The target is a WYL domain-containing protein from Paenibacillus.

Target sequence: MVANMGRYAGRTVEIVYIDRHDRITQRTVVVLGVGDGEVQAFCLRKREPRRFKLDRILAVSVPGGRRTG

Starting nanobody, numbered sequentially: EVQLLESGGGLVQPGGSLRLSCAASGRSISDLNMGWFRQAPGKGREFVATILSGSDRTYYGDSVKGRFTISRDNSKNTAYLQMNSLRAEDTAVYYCAANDYGDDDDRRGGYAKYWGQGTQVTVSS

Computed backbone of the complex, before any changes:
């Protein structure tokens, strides 16, 4: 859904995501890398590593900045 | 408890249009992320569209962008999916879904979510 997630490596972003229960969620993460159809990230609210499936990411935006998606 | 009731499905020719409705009861939809999913026979459930609570920001699956529009009317407690330029591959049961606002993917599974029973859309020449 969202292309080019590697551009956000090292950046703090908000993602809109479809979770495993098909809920629409919003979360702030630091992007660590992209591989194997997933984004590796650090979730700031949960303070833990997370993996997000690329095909479940609906939108990405930089806080206070532009939105992509 | 929230109940969701879809309507507006049916048979339509390729290139045609349909508008689906999702009437909610039990809670105001203004407090909920509303969405549409679809499932064709033998396939997994696919995300179609969502409209977020509060902001009314909308997002679409890649296969429907530019053709489908989600909206809501809080005074009627109803969400809508306007489907234009329909194609055979849009044939599916369409489900309305709602969930509480959340910024967390809880591994315990604790956030409420609600599903309608589905409405069939068939696009055939």

None of these binders has been made or tested; all structures and binding effects are predictions.

The first trial, T50R/D104N/D105L, is predicted to bind far worse than the starting design, which remains the incumbent. The variant has no reliable pose, so only its former contacts offer clues. In CDR2, Thr50 packs against target Ile24, a hydrophobic partner ill suited to arginine. In CDR3, Asp104 and Asp105 form salt bridges with target Lys46 and Arg27, which neutral replacements cannot keep.

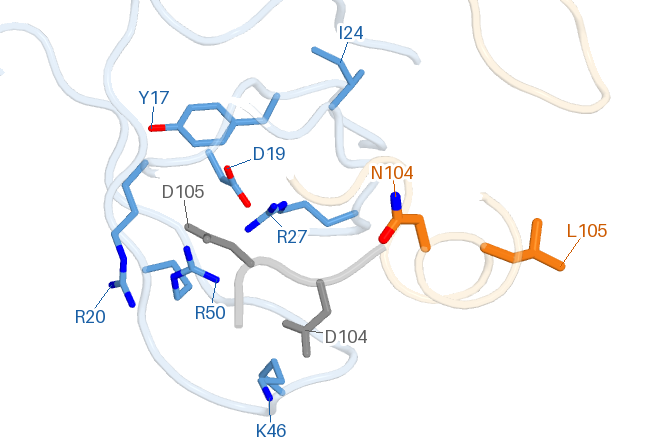
D105L and D104N on the earlier pose near target Arg27 and Lys46, with old side chains gray, new ones orange and target residues blue. In every panel, a dashed line is a polar contact in that particular model; the description keeps to bonds found in a majority of the models.

With T58E/G102H/R107T, computed binding goes down sharply, and no dependable pose emerges. Binder Thr58 and Arg107 have no steady target contacts, and Gly102 only grazes target Thr25 and Gln26. The contacts do not explain this loss.

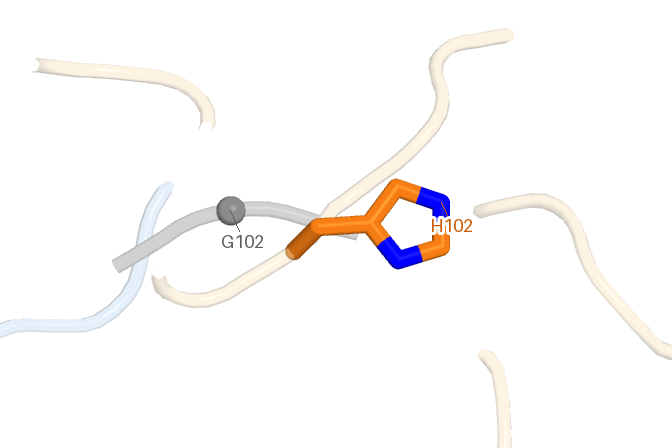
G102H on the earlier pose, with no target residue close enough to draw.

L52H/T58N/Y111W comes out far behind in the prediction, its placement uncertain. CDR2's Leu52 rests against target Gln26, and the more polar histidine may fit there poorly. Binder Tyr111 hydrogen-bonds to target Arg23 through its backbone, which tryptophan could also do, though its larger ring needs room.

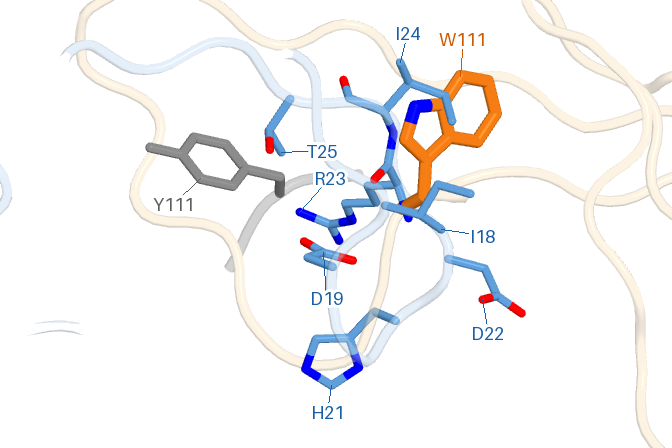
Y111W on the earlier pose, near target Asp22, Arg23 and Ile24.

For N99Y/D104Y/G110D, predicted binding is greatly reduced and the pose is unresolved. CDR3's Asn99 packs on target Arg23 and hydrogen-bonds to the backbone of Ile24, a close fit that tyrosine could disrupt. The binder also gives up Asp104's salt bridge to target Lys46, while Gly110 only brushes target Arg23.

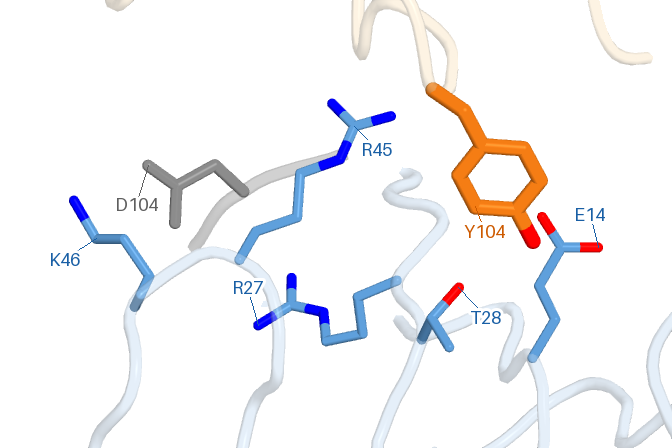
D104Y on the earlier pose, near target Arg27, Arg45 and Lys46.

The predicted effect of R57S/A112P/K113R is negative, with no trustworthy pose. Binder Arg57 hardly reaches target Glu14, and Ala112 has no steady contact, though proline could constrain CDR3. Binder Lys113 packs against target Arg23, and arginine keeps a positive charge beside that positive partner.

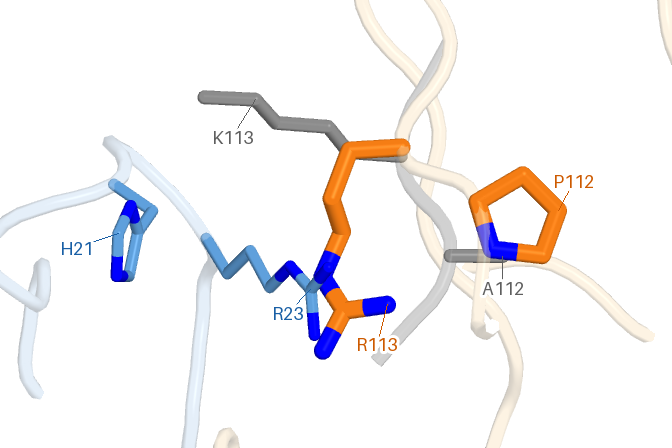
K113R and A112P on the earlier pose, with target His21 and Arg23.

Y59M/D106Y/G109H is predicted to bind much worse and cannot be placed with confidence. CDR2's Tyr59 covers target Val16, Leu58 and Ala59, a hydrophobic patch that flexible methionine may cover less well than a flat ring. Binder Asp106 only skims target Arg20, and Gly109 has no steady partner.

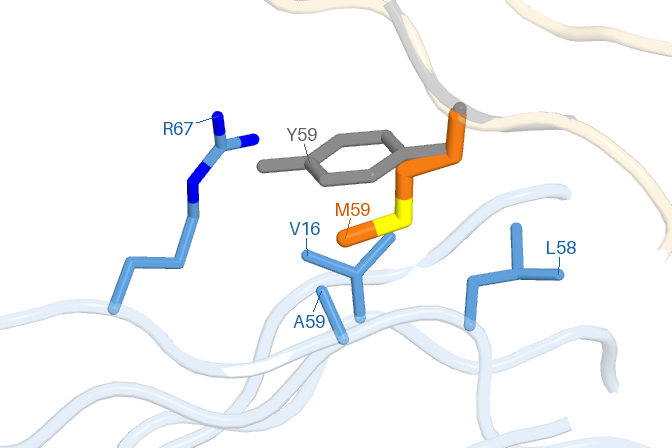
Y59M on the earlier pose, with target Val16, Leu58, Ala59 and Arg67.

Computed binding falls steeply with L52A/R57A/G110F, leaving no clear pose. Alanine removes most of the side chain that binder Leu52 lays against target Gln26. Binder Arg57 and Gly110 make only marginal contacts, so lost packing is a plausible cause, although a bulky ring replacing glycine could also disturb CDR3.

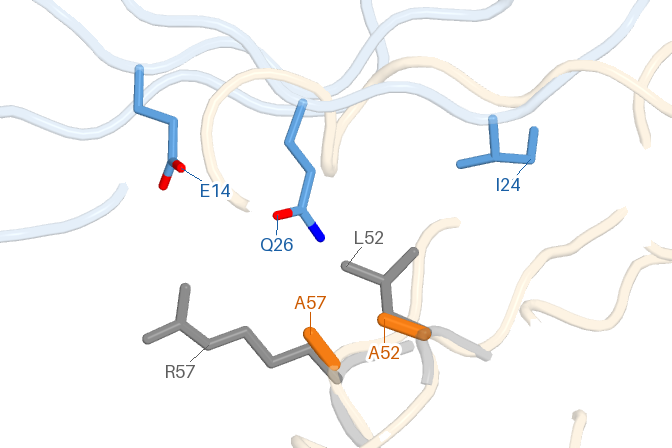
L52A and R57A on the earlier pose, with target Glu14, Ile24 and Gln26.

D104N/R107W/K113L comes out behind in the prediction, also without a settled pose. Binder Asp104 again loses the charge that pairs with target Lys46. Leucine at 113 offers no polar group near target Arg23, and tryptophan replaces an arginine that has no steady contact.

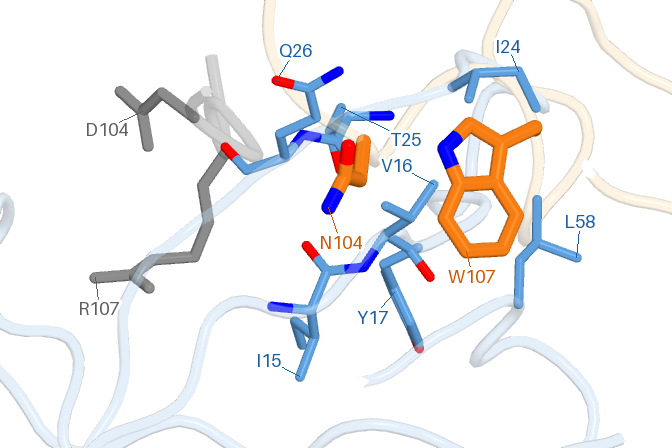
D104N and R107W on the earlier pose, with target residues including Val16, Ile24 and Gln26.

With Y101D/Y111E/K113Q, predicted binding is improved, and this variant becomes the incumbent. The pose shifts. Where binder Tyr101 hydrogen-bonded to target Gln26, Asp101 bonds to that residue's backbone and uses its own backbone to bond to target Arg27. Gln113 keeps the packing on target Arg23 and adds a hydrogen bond to the backbone of His21. Glu111 loses its predecessor's backbone bond to Arg23 and only grazes it. All three mutations make CDR3 more negative, which probably suits this arginine-rich surface, but their shares cannot be separated.

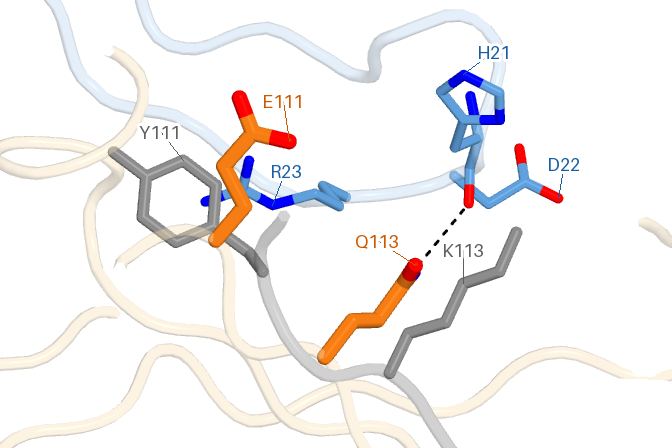
K113Q and Y111E, with target His21, Asp22 and Arg23.

N99Y/D105L/D106N sends computed binding far below the incumbent's and yields no credible pose. Binder Asp105 now only brushes target Arg23 and Lys46, while Asp106 packs on Lys46. Asn99 still bonds to the backbone of target Ile24, so its replacement is again a suspect, alongside the loss of negative charge.

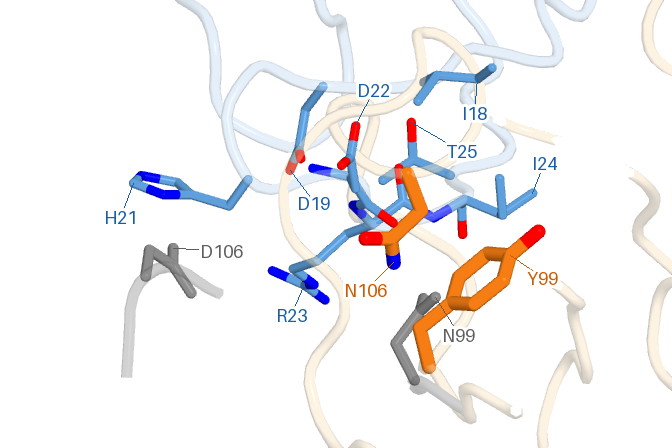
N99Y and D106N on the earlier pose, near target Arg23, Ile24 and Thr25.

The predicted effect of N33F/L52K/D100S is strongly negative, and the binder's position is uncertain. CDR1's Asn33 hydrogen-bonds to the backbone of target Ile24, which a phenylalanine side chain cannot do. Binder Leu52 now packs on target Val16, an unpromising neighbor for charged lysine. Binder Asp100 bonds to target Arg23 through its backbone, so serine's effect is harder to judge.

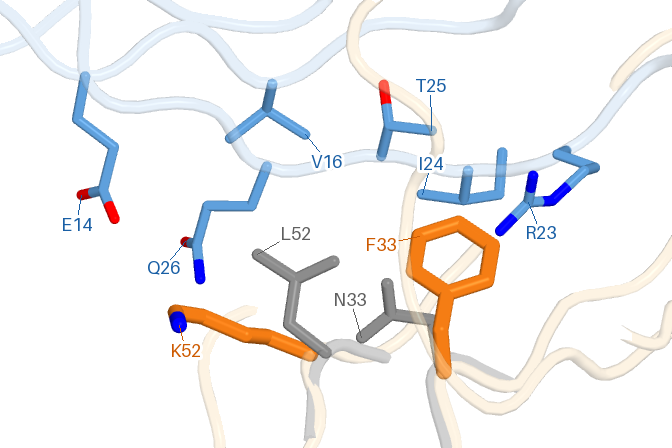
L52K and N33F on the earlier pose, near target Val16, Ile24 and Gln26.

S28T/L32Y/R57S is predicted to bind better and takes over as the incumbent. Neither CDR1 position has a steady target contact before or after, and Ser57 gives up arginine's faint contacts with target Glu14, Gln26 and Ser61. Elsewhere, binder Gly102 gains a backbone hydrogen bond to target Arg27, and Asp104 gains a salt bridge with target Arg50 while nearing the like-charged Asp19. Binder Asn99 stops packing on target Ile24. The benefit may be indirect, through loop positioning. R57S also appeared in a losing trial, a reminder that a combined result does not grade each mutation.

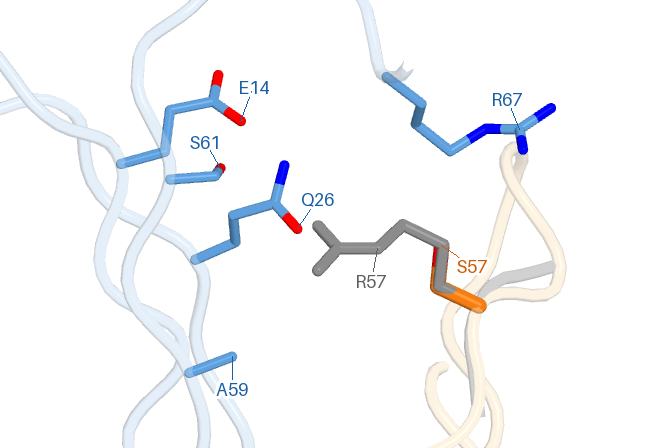
R57S, with target residues including Glu14, Gln26 and Ser61.

For L52G/D101T/G102R, computed binding drops a long way, with no firm pose. Glycine removes binder Leu52's packing on target Val16, and threonine cannot keep the salt bridge that Asp101 now makes with target Arg27. Arginine at 102 also brings positive charge to a position whose backbone bonds to that same target arginine.

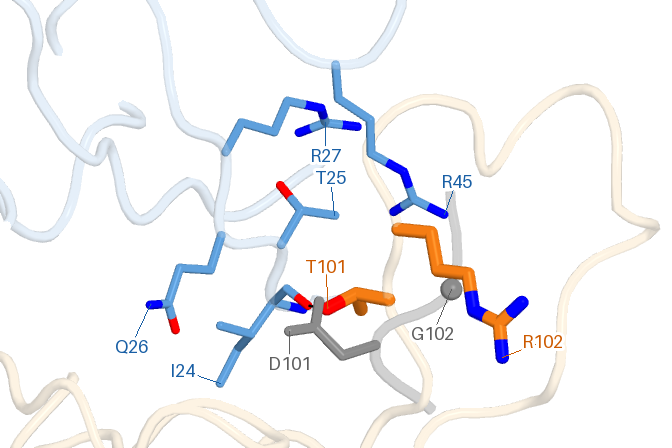
D101T and G102R, near target Gln26, Arg27 and Arg45.

L52F/D101S/G110Y lands far behind the incumbent in the prediction, its pose in doubt. Serine likewise forfeits binder Asp101's salt bridge to target Arg27. Phenylalanine keeps position 52 hydrophobic but may be the wrong shape beside target Val16. Binder Gly110 has no steady contact to lose.

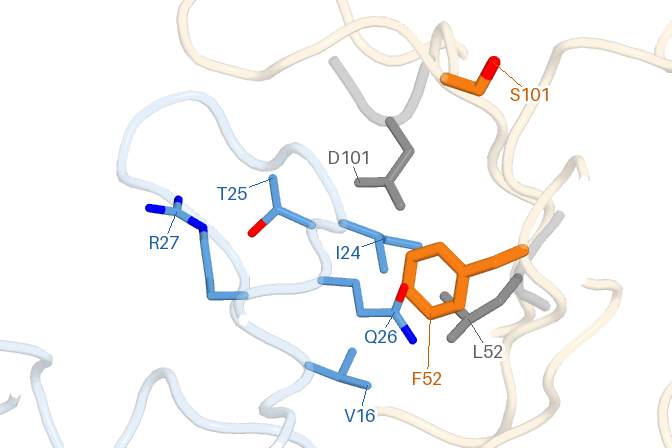
L52F and D101S, near target Val16, Gln26 and Arg27.

Predicted binding is sharply reduced by N99D/D101Y/Q113Y, and no convincing pose results. Restoring tyrosine at 101 removes the salt bridge to target Arg27. The binder also loses the amides of Asn99, which bonds to the backbone of target Ile24, and Gln113, which bonds to the backbones of His21 and Asp22. Aspartate cannot donate a hydrogen bond as an amide does, and tyrosine has a very different reach.

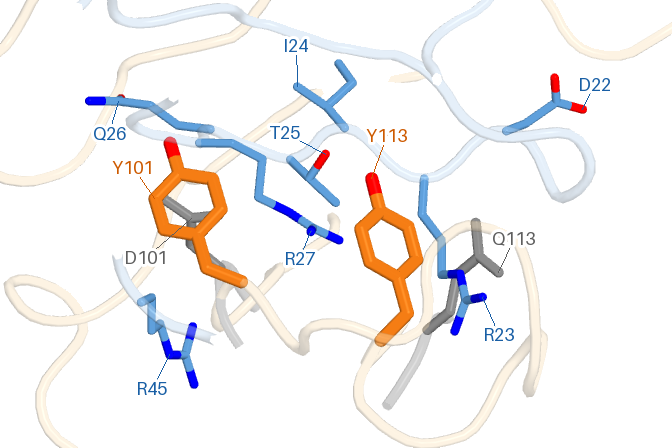
D101Y and Q113Y, near target Asp22, Arg23 and Arg27.

With D103N/D105R/G110L, computed binding goes up, giving a new incumbent. Binder Asp103's salt bridge to target Lys46 disappears, and Asn103 only skims target Arg27 and Arg45. Binder Asp105 packed on Lys46 near the like-charged target Glu48; Arg105 trades that repulsion for one with Lys46. Leu110 has no steady contact, and binder Asp104 loses both its bridge to target Arg50 and its closeness to Asp19. Relief of acidic repulsion may help, but the contacts do not clearly explain the gain.

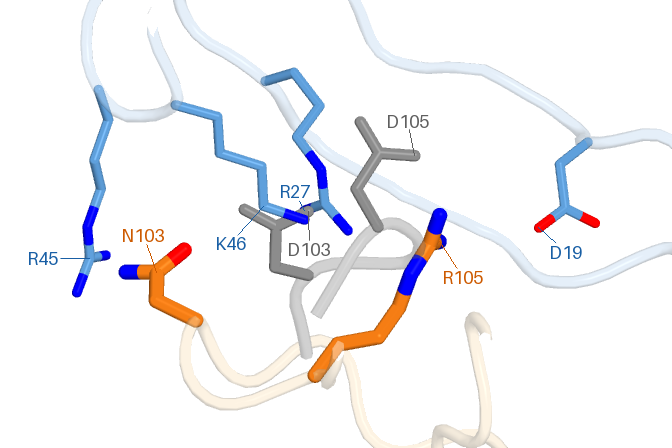
D105R and D103N, with the old binder laid onto the new pose, near target Asp19, Arg27, Arg45 and Lys46.

This incumbent is the best design overall, carrying S28T/L32Y/R57S/Y101D/D103N/D105R/G110L/Y111E/K113Q. It is predicted to bind far better than the start, with a moderately confident interface.

Final sequence: EVQLLESGGGLVQPGGSLRLSCAASGRTISDYNMGWFRQAPGKGREFVATILSGSDSTYYGDSVKGRFTISRDNSKNTAYLQMNSLRAEDTAVYYCAANDDGNDRDRRGLEAQYWGQGTQVTVSS

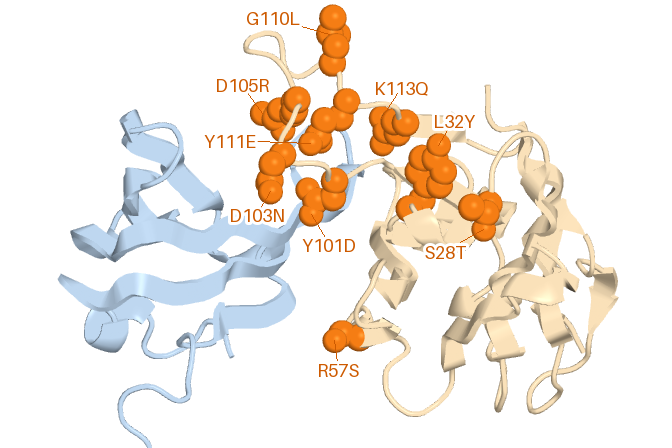
The final complex, with the target pale blue, the binder pale orange and side chains that differ from the start as orange spheres.

The predictions favor a binder that covers the target's hydrophobic strand residues and hydrogen-bonds to the backbone nearby. Framework Phe47 packs on target Ile18, Ile24 and Leu58, while CDR2 supplies small Thr50 against Ile24, aliphatic Leu52 against Val16, and aromatic Tyr59 over Val16, Leu58 and Ala59. The binder's amide residues suit the backbone: Asn33 and Asn99 at target Ile24, and Gln113 at His21 and Asp22.

Charge appears to matter at particular sites. Target Asp22 pairs with the binder's framework Arg45 and is packed by its Phe37 and Trp115, though these positions were never varied. Target Arg27 takes acidic partners, binder Asp101 and Glu111. Salt bridges to target Lys46 appear dispensable, so more negative charge in CDR3 is not a general rule.

The predictions argue against replacing binder Leu52, Asn99 or Asp101 and, on thinner evidence, against disturbing Asn33, Thr50, Tyr59, Gly102, Asp104 or Gln113. Because every trial combines mutations, these preferences remain inferences.